Q: A lone tryptophan sits among acidic side chains and arginines at this site on a winged helix-turn-helix transcriptional regulator from Actinomycetes.

The target is: MIDPESAVPVYKQVARALRERIDDGRLQPGRPLPSELHLQQEFGVARDTVRRAIGHLAELGLVHTVPGRGTFVRAGHHVIDARPGMRVFARKASEAERARFDLSEGAFMLVAEAAGGEVEAWPAESAEVRIPE

The starting nanobody binder is: QVQLQESGGGLVQPGGSLRLSCAASGRTDNIVYLSWFRQAPGKEREFVAVARSEDGRTFYADSVQGRFTVSRDDAKNTVYLQMNSLKPEDTAVYYCAIRRRVGPGLLVWYWGQGTQVTVSS

Modelled complex:
């Protein structure tokens, strides 16, 4: 809830609400934030306030903006739980993946393919494979 | 160090109900968030519901708001997902997940193996 009478600036209140969504999984790593228009409508605030909130999150290292592509939640540590029949391998990140995850040229993705063929990929530099005991 | 065991999945008719359970064992201190995610064939894993340890607040994806309820039993380190008014589009593997604080400013997700829910006539 935005409180314009609070000592906390409105843009920091918006940033805090978005930070909570990142922390509790509503906004997942590597995924874009909702559009600026959606955020304006949701919080009832001006575009500049949304932009300041995003800038604040970027200063905190929680998001990054790719010109022409949007603002993405930064990838944090990710754990892949290995299961029987799963294949895990590395491949070079595509240009889109490097932009999405803020990766350097030459970065690798760690790819997990389930027995049923479902595939997910995460930046190898922040991924871990855990083997159940 | 943390093991998550889901149960309660299965085949159900449209409009039916299921209750998923997820028991956490091993290193269960400092759990901050208890969540459910799901992944349908050919789609990315998506958020379903979360319960926050600190204040007990719950949040839901728009697609399940009003139909699903997340709850927890702290004594058993168990989180539940009550799924009512199920639709074919709810068909997915459902994953329990917890997030633990493992250091200053460091939160780490731990995932269960998943349980299949199939909604079909």
């Amino acid at each position: 809830m935005i409180d314009p009478e609070s000592a906390v600036p409105v843009y920091k209140q918006v940033a805090r609400a978005l930070r909570e969504r990142i922390d509790d999984g509503r906004l997942q790593p590597g995924r874009p934030l909702p559009s600026e228009l959606h955020l304006q409508q949701e919080f009832g605030v001006a575009r500049d306030t949304v932009r300041r909130a995003i800038g604040h999150l970027a200063e905190l290292g929680l998001v990054h903006t790719v010109p022409g592509r949007g603002t993405f939640v930064r990838a944090g540590h990710h754990v892949i739980d290995a299961r029987p029949g799963m294949r895990v391998f590395a491949r070079k990140a595509s240009e889109a993946e490097r932009a999405r995850f803020d990766l350097s040229e030459g970065a690798f993705m760690l790819v997990a393919e389930a027995a049923g063929g479902e595939v997910e990929a995460w930046p190898a530099e922040s991924a871990e494979v855990r083997i159940p005991e | 160090q943390v093991q998550l065991q889901e149960s309660g999945g299965g085949l159900v008719q449209p409009g039916g109900s299921l209750r998923l359970s997820c028991a956490a064992s091993g290193r269960t201190d400092n759990i901050v968030y208890l969540s459910w995610f799901r992944q349908a064939p050919g789609k990315e894993r998506e958020f379903v519901a979360v319960a926050r340890s600190e204040d007990g607040r719950t949040f839901y994806a728009d697609s399940v708001q009003g139909r699903f309820t997340v709850s927890r039993d702290d004594a058993k380190n168990t989180v539940y997902l009550q799924m009512n008014s199920l639709k074919p589009e709810d068909t997915a593997v459902y994953y329990c997940a917890i997030r633990r604080r493992v250091g200053p400013g460091l939160l780490v997700w731990y995932w269960g193996q998943g349980t299949q829910v199939t909604v079909s006539s």

How do they meet?

A: All the structures and binding outcomes here are computed, not measured. Numbering runs sequentially along each chain, without an antibody scheme. The binder's three variable loops, CDR1 to CDR3, gather around the target's Asp23, Asp24, Gly25 and Arg26, while its framework also reaches target Gln28 and Arg31.

Q: Is mutating Pro104 to Ser, in CDR3, likely to make the binder stickier?

A: The proline has no lasting target contact. Yes, this design is predicted to be much stickier, and it becomes the best design so far. Ser104 hydrogen-bonds to target Glu120, with a backbone hydrogen bond to target Glu118. The binder repositions: its Arg101 pairs with target Asp81, and its Arg52 switches from target Glu20 to Asp24. Serine offers a hydroxyl and a backbone NH that proline lacks, which probably suits this acidic strand.

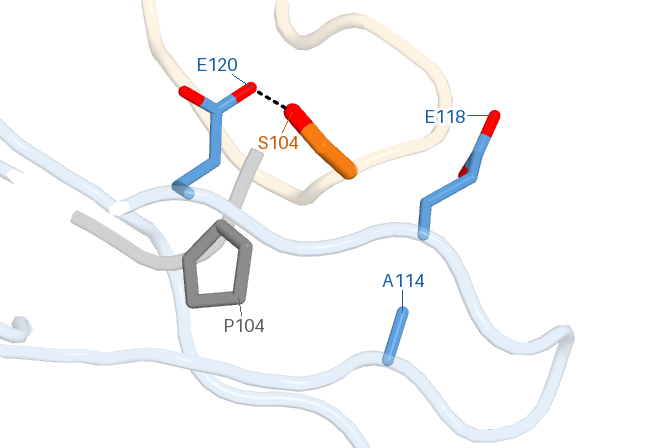
Pro104 to Ser near target Ala114, Glu118 and Glu120, with the old binder overlaid on the new pose, the old side chain gray, the new orange and the target blue. In every panel, a dashed line is a polar contact in that particular model; the text follows the consensus of the predictions, so the two can differ.

Q: With Ser104 kept, is binding gained or reduced by Val50 to Tyr, Arg57 to Asn and Arg99 to His together?

A: In CDR2, Val50 rests against target Asp24 and Arg26, and Arg57 grazes target Glu20. In CDR3, Arg99 hydrogen-bonds to target Asp23's backbone. Predicted binding is greatly reduced. No reliable pose emerges, so the contacts cannot say which mutation is responsible.

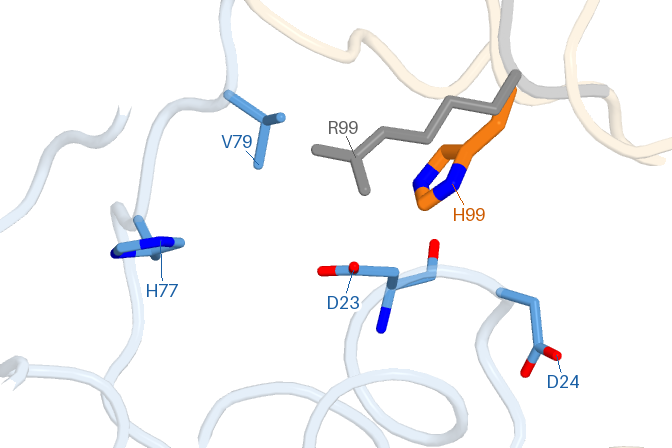
Arg99 to His, overlaid on the earlier pose, with target Asp23, Asp24, His77 and Val79.

Q: Does Phe59 to Tyr, in CDR2, favour or disfavour binding?

A: Phe59 lies against target Arg26. The mutation is predicted to do neither, so Phe stays. Tyrosine keeps that contact, and its hydroxyl seems to add little.

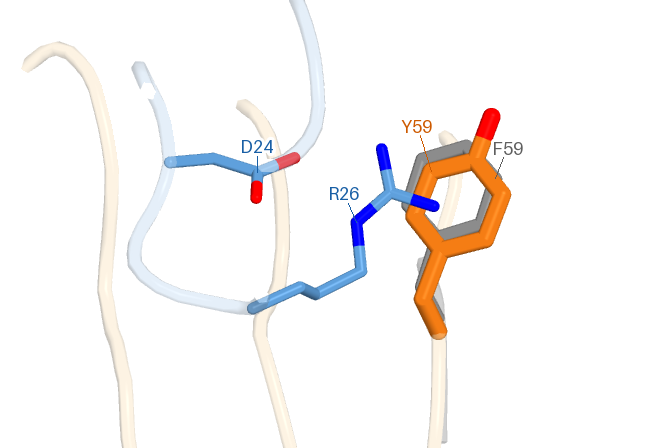
Phe59 to Tyr beside target Asp24 and Arg26.

Q: Does Gly105 to Thr undermine what the best design so far does well?

A: This CDR3 glycine bonds backbone to backbone with target Asp81. Yes, it badly undermines predicted binding. Thr105 has no steady contact, the pose moves, and binder Arg101 loses target Asp81 too. The loop may need glycine's small size or flexibility to approach the strand.

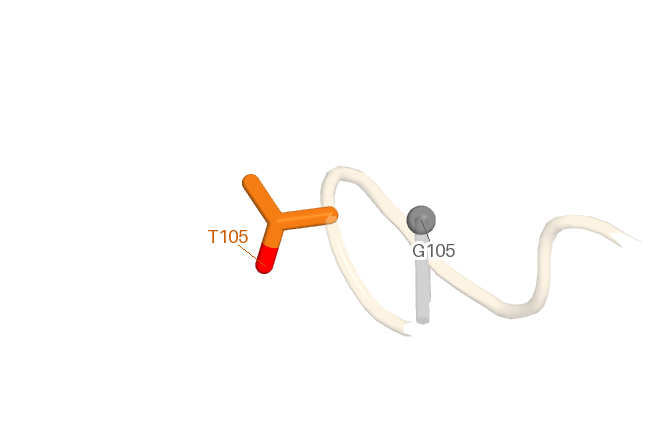
Gly105 to Thr, with the old binder overlaid on the new pose and no target residue near enough to draw.

Q: Does Phe59 to Arg help or hurt?

A: It replaces the ring lying against target Arg26, and it hurts predicted binding severely. Arg59 still touches that arginine, putting two positive charges together, and binder Arg52 loses its salt bridge to target Asp24. Repulsion and the missing ring may both contribute.

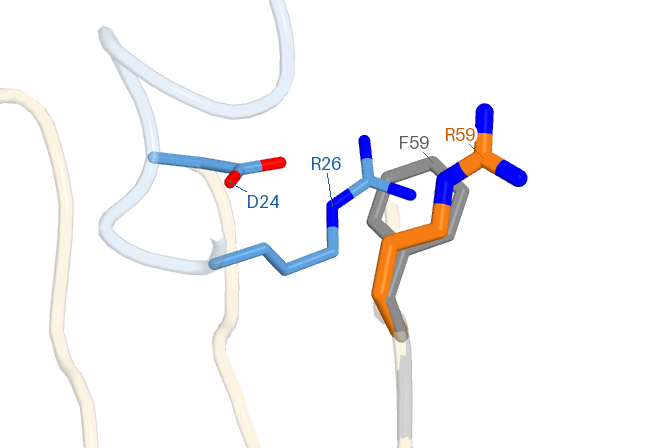
Phe59 to Arg near target Asp24 and Arg26, with the old binder overlaid on the new pose.

Q: Is binding preserved, improved or reduced following Val32 to Pro, in CDR1?

A: Val32 only brushes target Arg130, yet computed binding is sharply reduced. Pro32 holds no contact, the binder shifts, and its Leu106 leaves the target's tryptophan, Trp122. Proline's constrained backbone may distort CDR1.

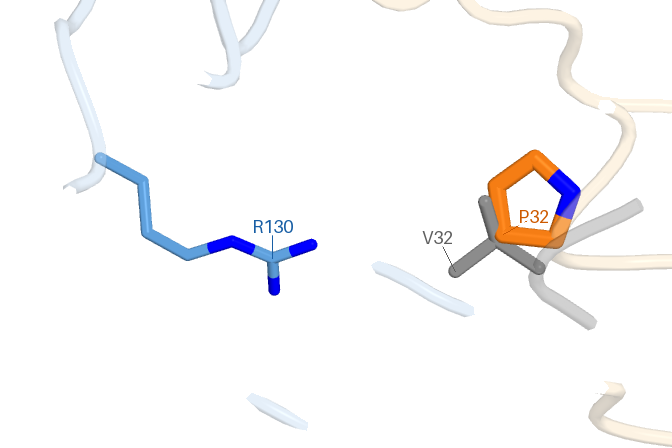
Val32 to Pro beside target Arg130.

Q: Is Ser35 to Asn, also in CDR1, likely to make the binder stickier?

A: Ser35 only just reaches target Asp24. Yes, it is predicted to be stickier, and this becomes the best design so far. Asn35 hydrogen-bonds to that aspartate's backbone, probably because the longer amide spans a gap that serine cannot.

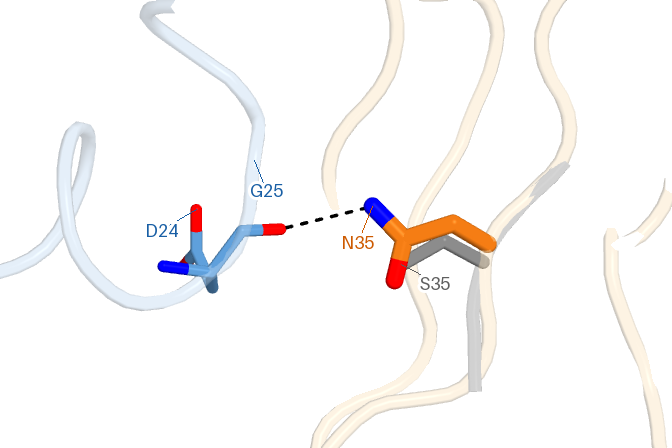
Ser35 to Asn beside target Asp24 and Gly25.

Q: With Asn35 carried forward, is binding gained or reduced by Leu106 to Ile?

A: Leu106, in CDR3, nestles against target Glu120 and Trp122. Predicted binding is much reduced. Isoleucine touches target His78 and Trp122 but not Glu120, and binder Arg57 loses a salt bridge to target Glu20. Branching nearer the backbone may spoil the fit despite similar hydrophobicity.

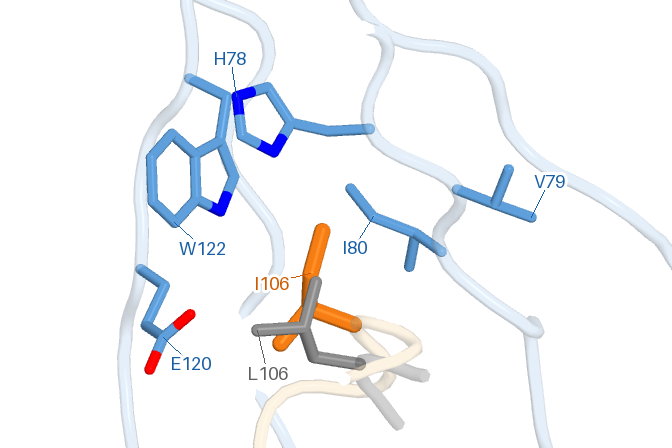
Leu106 to Ile among target His78, Val79, Ile80, Glu120 and Trp122.

Q: Do Tyr33 to Phe, Arg52 to Lys and Phe59 to Leu together favour or disfavour binding?

A: Tyr33, in CDR1, touches target Asp23 and Asp24. In CDR2, Arg52 pairs with target Asp24, and Phe59 meets target Arg26. The combination strongly disfavours modelled binding. Each replacement keeps those partners, though binder Val50 loses target Arg26 and binder Leu106 loses target Glu120. Packing may be looser, but no single mutation can be blamed.

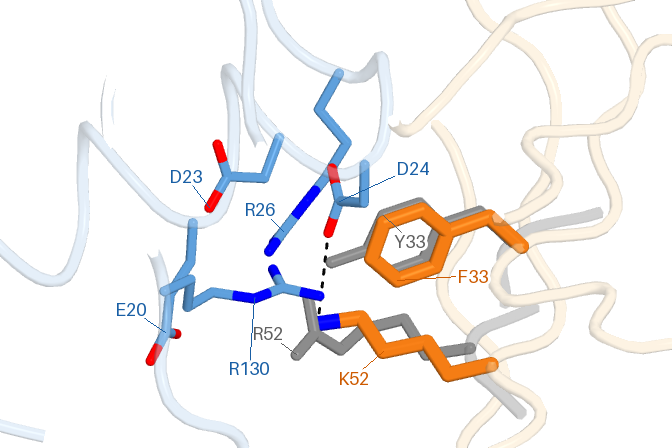
Arg52 to Lys and Tyr33 to Phe with target Glu20, Asp23, Asp24, Arg26 and Arg130.

Q: Does Phe59 to Met help or hurt?

A: The ring's partner is still target Arg26. The mutation is predicted to hurt a great deal. Methionine keeps that contact, but binder Arg52 and Arg57 lose their salt bridges to target Asp24 and Glu20. Since methionine is uncharged, the flat aromatic face appears to be what matters.

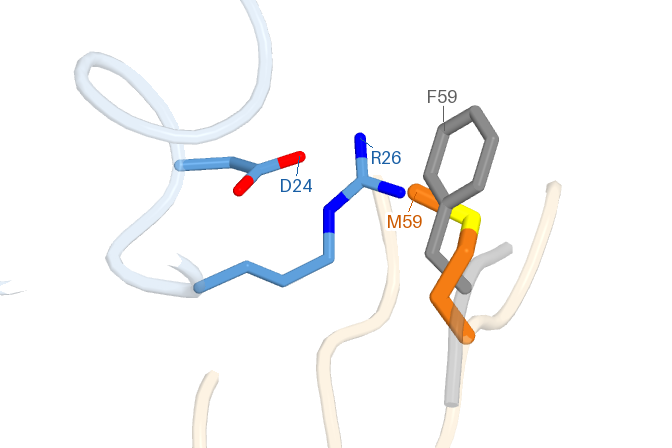
Phe59 to Met beside target Asp24 and Arg26.

Q: Now that the binder has Asn35, is binding preserved, improved or reduced following Phe59 to Tyr?

A: Phe59 leans on target Arg26 as before. Predicted binding is roughly preserved, and Phe stays. Tyrosine makes the same contact, consistent with either ring suiting arginine's flat, charged end.

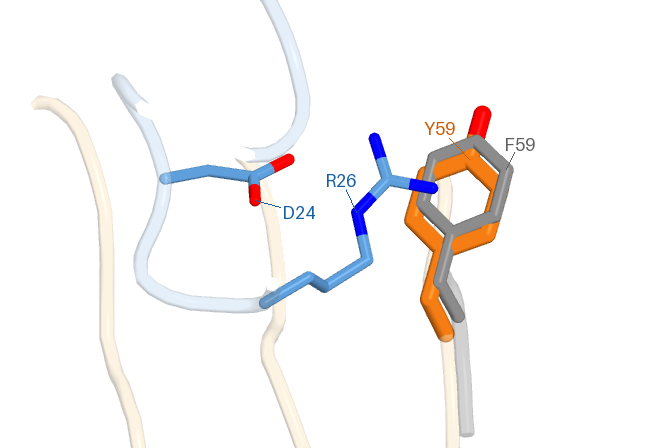
Phe59 to Tyr with target Asp24 and Arg26.

Q: Are Arg101 to Ala, Ser104 to Ile and Leu106 to Thr likely to make the binder stickier?

A: In CDR3, Arg101 forms a salt bridge with target Asp81, Ser104 hydrogen-bonds to target Glu120, and Leu106 touches target Glu120 and Trp122. No, the design is expected to be far less sticky. None of the replacements holds a contact. Losing charge pairing, hydrogen bonding and packing together probably explains it, though their shares are unknown.

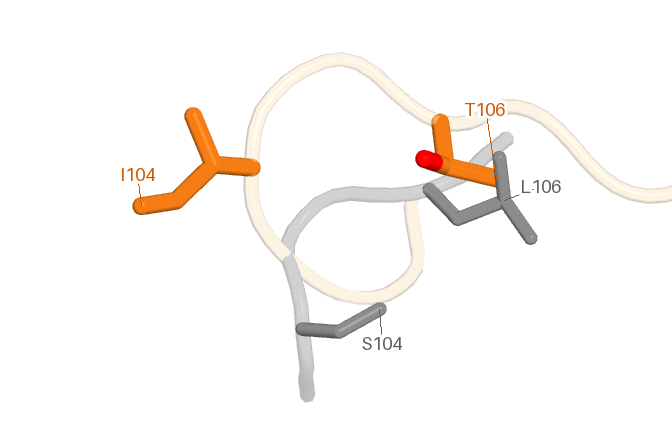
Ser104 to Ile and Leu106 to Thr, with the old binder overlaid on the new pose and no target residue near enough to draw.

Q: Is binding gained or reduced with Ser53 to Asn, Arg100 to Gln and Gly103 to Arg?

A: The binder's Ser53, in CDR2, and Arg100, in CDR3, have no steady target partners, while its Gly103 has a backbone hydrogen bond to target Arg83. Predicted binding is gained, and all three mutations enter the best design so far. Arg103 lies against target Glu118, binder Leu107 gains contact with target Asp81, and Asn53 and Gln100 remain unengaged. A positive side chain plausibly suits this acidic strand, but no salt bridge appears there, and the credit belongs to the set.

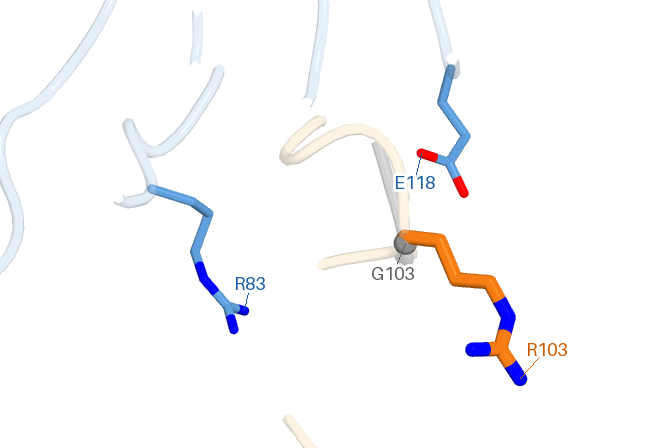
Gly103 to Arg near target Arg83 and Glu118.

Q: Does Tyr33 to His favour or disfavour binding?

A: Tyr33 touches target Asp23 and Asp24 and now hydrogen-bonds to target Arg130. The mutation does neither in the predictions and is not kept. His33 retains only target Asp24, suggesting that the other contacts are dispensable.

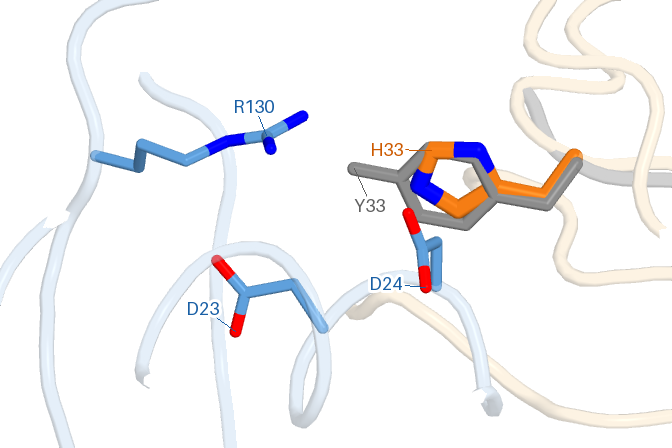
Tyr33 to His with target Asp23, Asp24 and Arg130.

Q: Does Arg103 to Lys undermine the best design so far?

A: Arg103 rests on target Glu118. No, predicted binding keeps pace, though Arg stays. Lysine makes the same contact, so either long, positive side chain seems to serve.

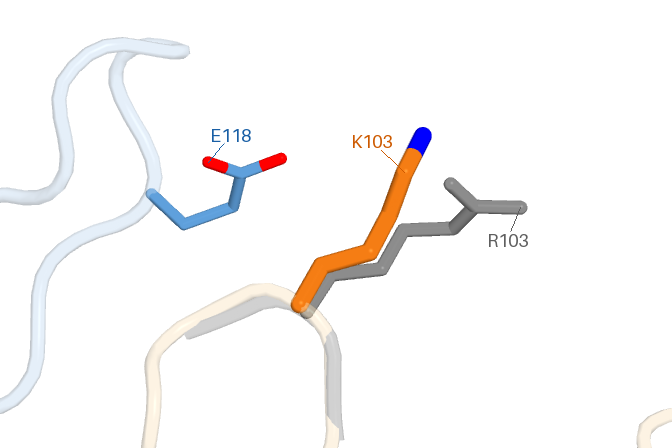
Arg103 to Lys beside target Glu118.

Q: Does Tyr33 to Phe alone help or hurt?

A: Tyr33 contacts target Asp23, Asp24 and Arg130. It is predicted to do neither, and Tyr stays. Phenylalanine keeps both aspartates without the hydrogen bond to the arginine, so the hydroxyl appears to matter little.

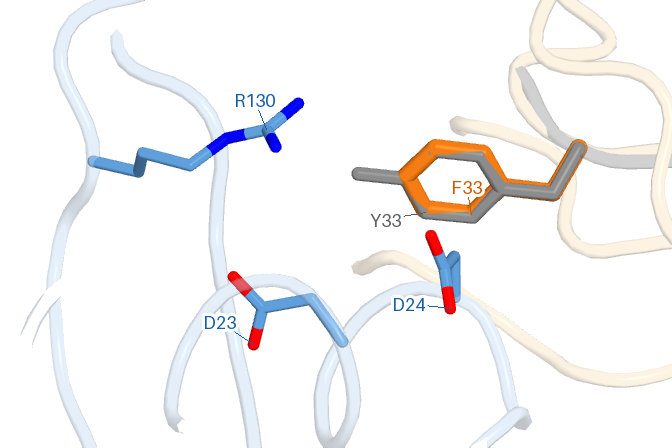
Tyr33 to Phe with target Asp23, Asp24 and Arg130.

Q: Is binding preserved, improved or reduced following Leu106 to His?

A: Leu106 now sits against target His78, Glu120 and Trp122. Computed binding is greatly reduced. His106 finds no stable partner, the pose changes, and binder Tyr33 and Glu54 lose their bonds to target Arg130. A polar ring probably fits poorly in leucine's place.

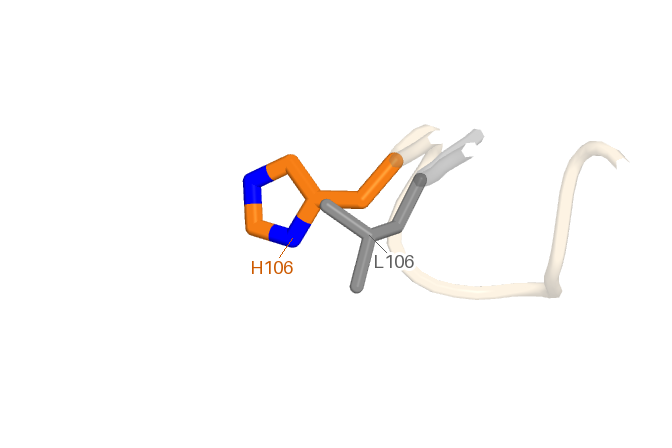
Leu106 to His, with the old binder overlaid on the new pose and no target residue near enough to draw.

Q: Are Val50 to Trp, Arg52 to Lys and Leu106 to Val likely to make the binder stickier?

A: Val50 touches target Asp24 and Arg26, Arg52 pairs with target Asp24, and Leu106 meets target His78, Glu120 and Trp122. No, the design is predicted to be much less sticky. Trp50 hydrogen-bonds to target Asp24, but the binder moves, and its Lys52 and Val106 have no lasting contacts. Tryptophan may crowd the interface while the shorter side chains lack reach, though these effects cannot be separated.

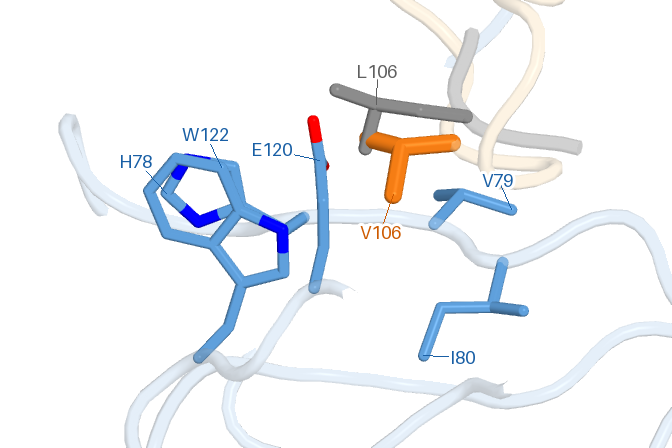
Leu106 to Val with target His78, Val79, Ile80, Glu120 and Trp122.

Q: Which design is best overall?

A: It carries Ser35 to Asn, Ser53 to Asn, Arg100 to Gln, Gly103 to Arg and Pro104 to Ser. Its predicted binding is far better than the starting design's, with a confidently modelled interface.

Its sequence is: QVQLQESGGGLVQPGGSLRLSCAASGRTDNIVYLNWFRQAPGKEREFVAVARNEDGRTFYADSVQGRFTVSRDDAKNTVYLQMNSLKPEDTAVYYCAIRQRVRSGLLVWYWGQGTQVTVSS

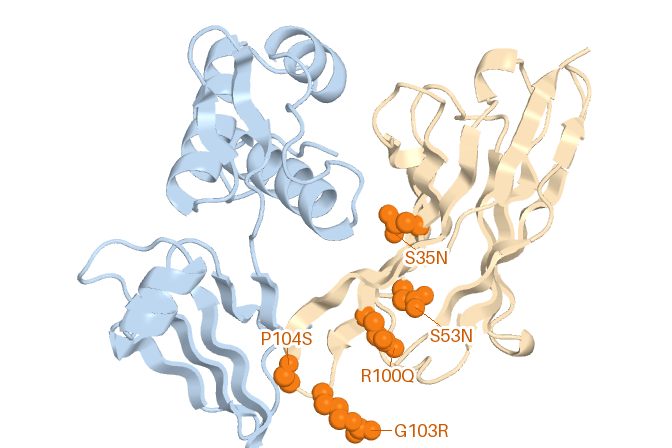
The whole final complex, with the target pale blue, the binder pale orange and side chains that differ from the start as orange spheres.

Q: What does this target want from a binder?

A: The predictions favour a hold on two patches. Along the target's strands, they favour a small hydrogen-bonding serine at binder position 104 for target Glu120, glycine at 105 for backbone pairing with target Asp81, and leucine at 106 against target His78, Glu120 and Trp122. Binder Arg101 pairs with target Asp81, and either Arg or Lys at binder position 103 suits target Glu118.

Around the target's Asp24 and Arg26, they favour asparagine at binder position 35 to reach the backbone, and Phe or Tyr at 59 against the arginine. Binder Val50, Arg52, Arg57 and Arg99 seem worth keeping, though the evidence comes only from combined mutations. Binder position 33 accepts Tyr, Phe or His.

The binder changes they disfavour are proline at 32, threonine at 105, nonaromatic replacements at 59, and substitutes for Leu106, even one as similar as isoleucine.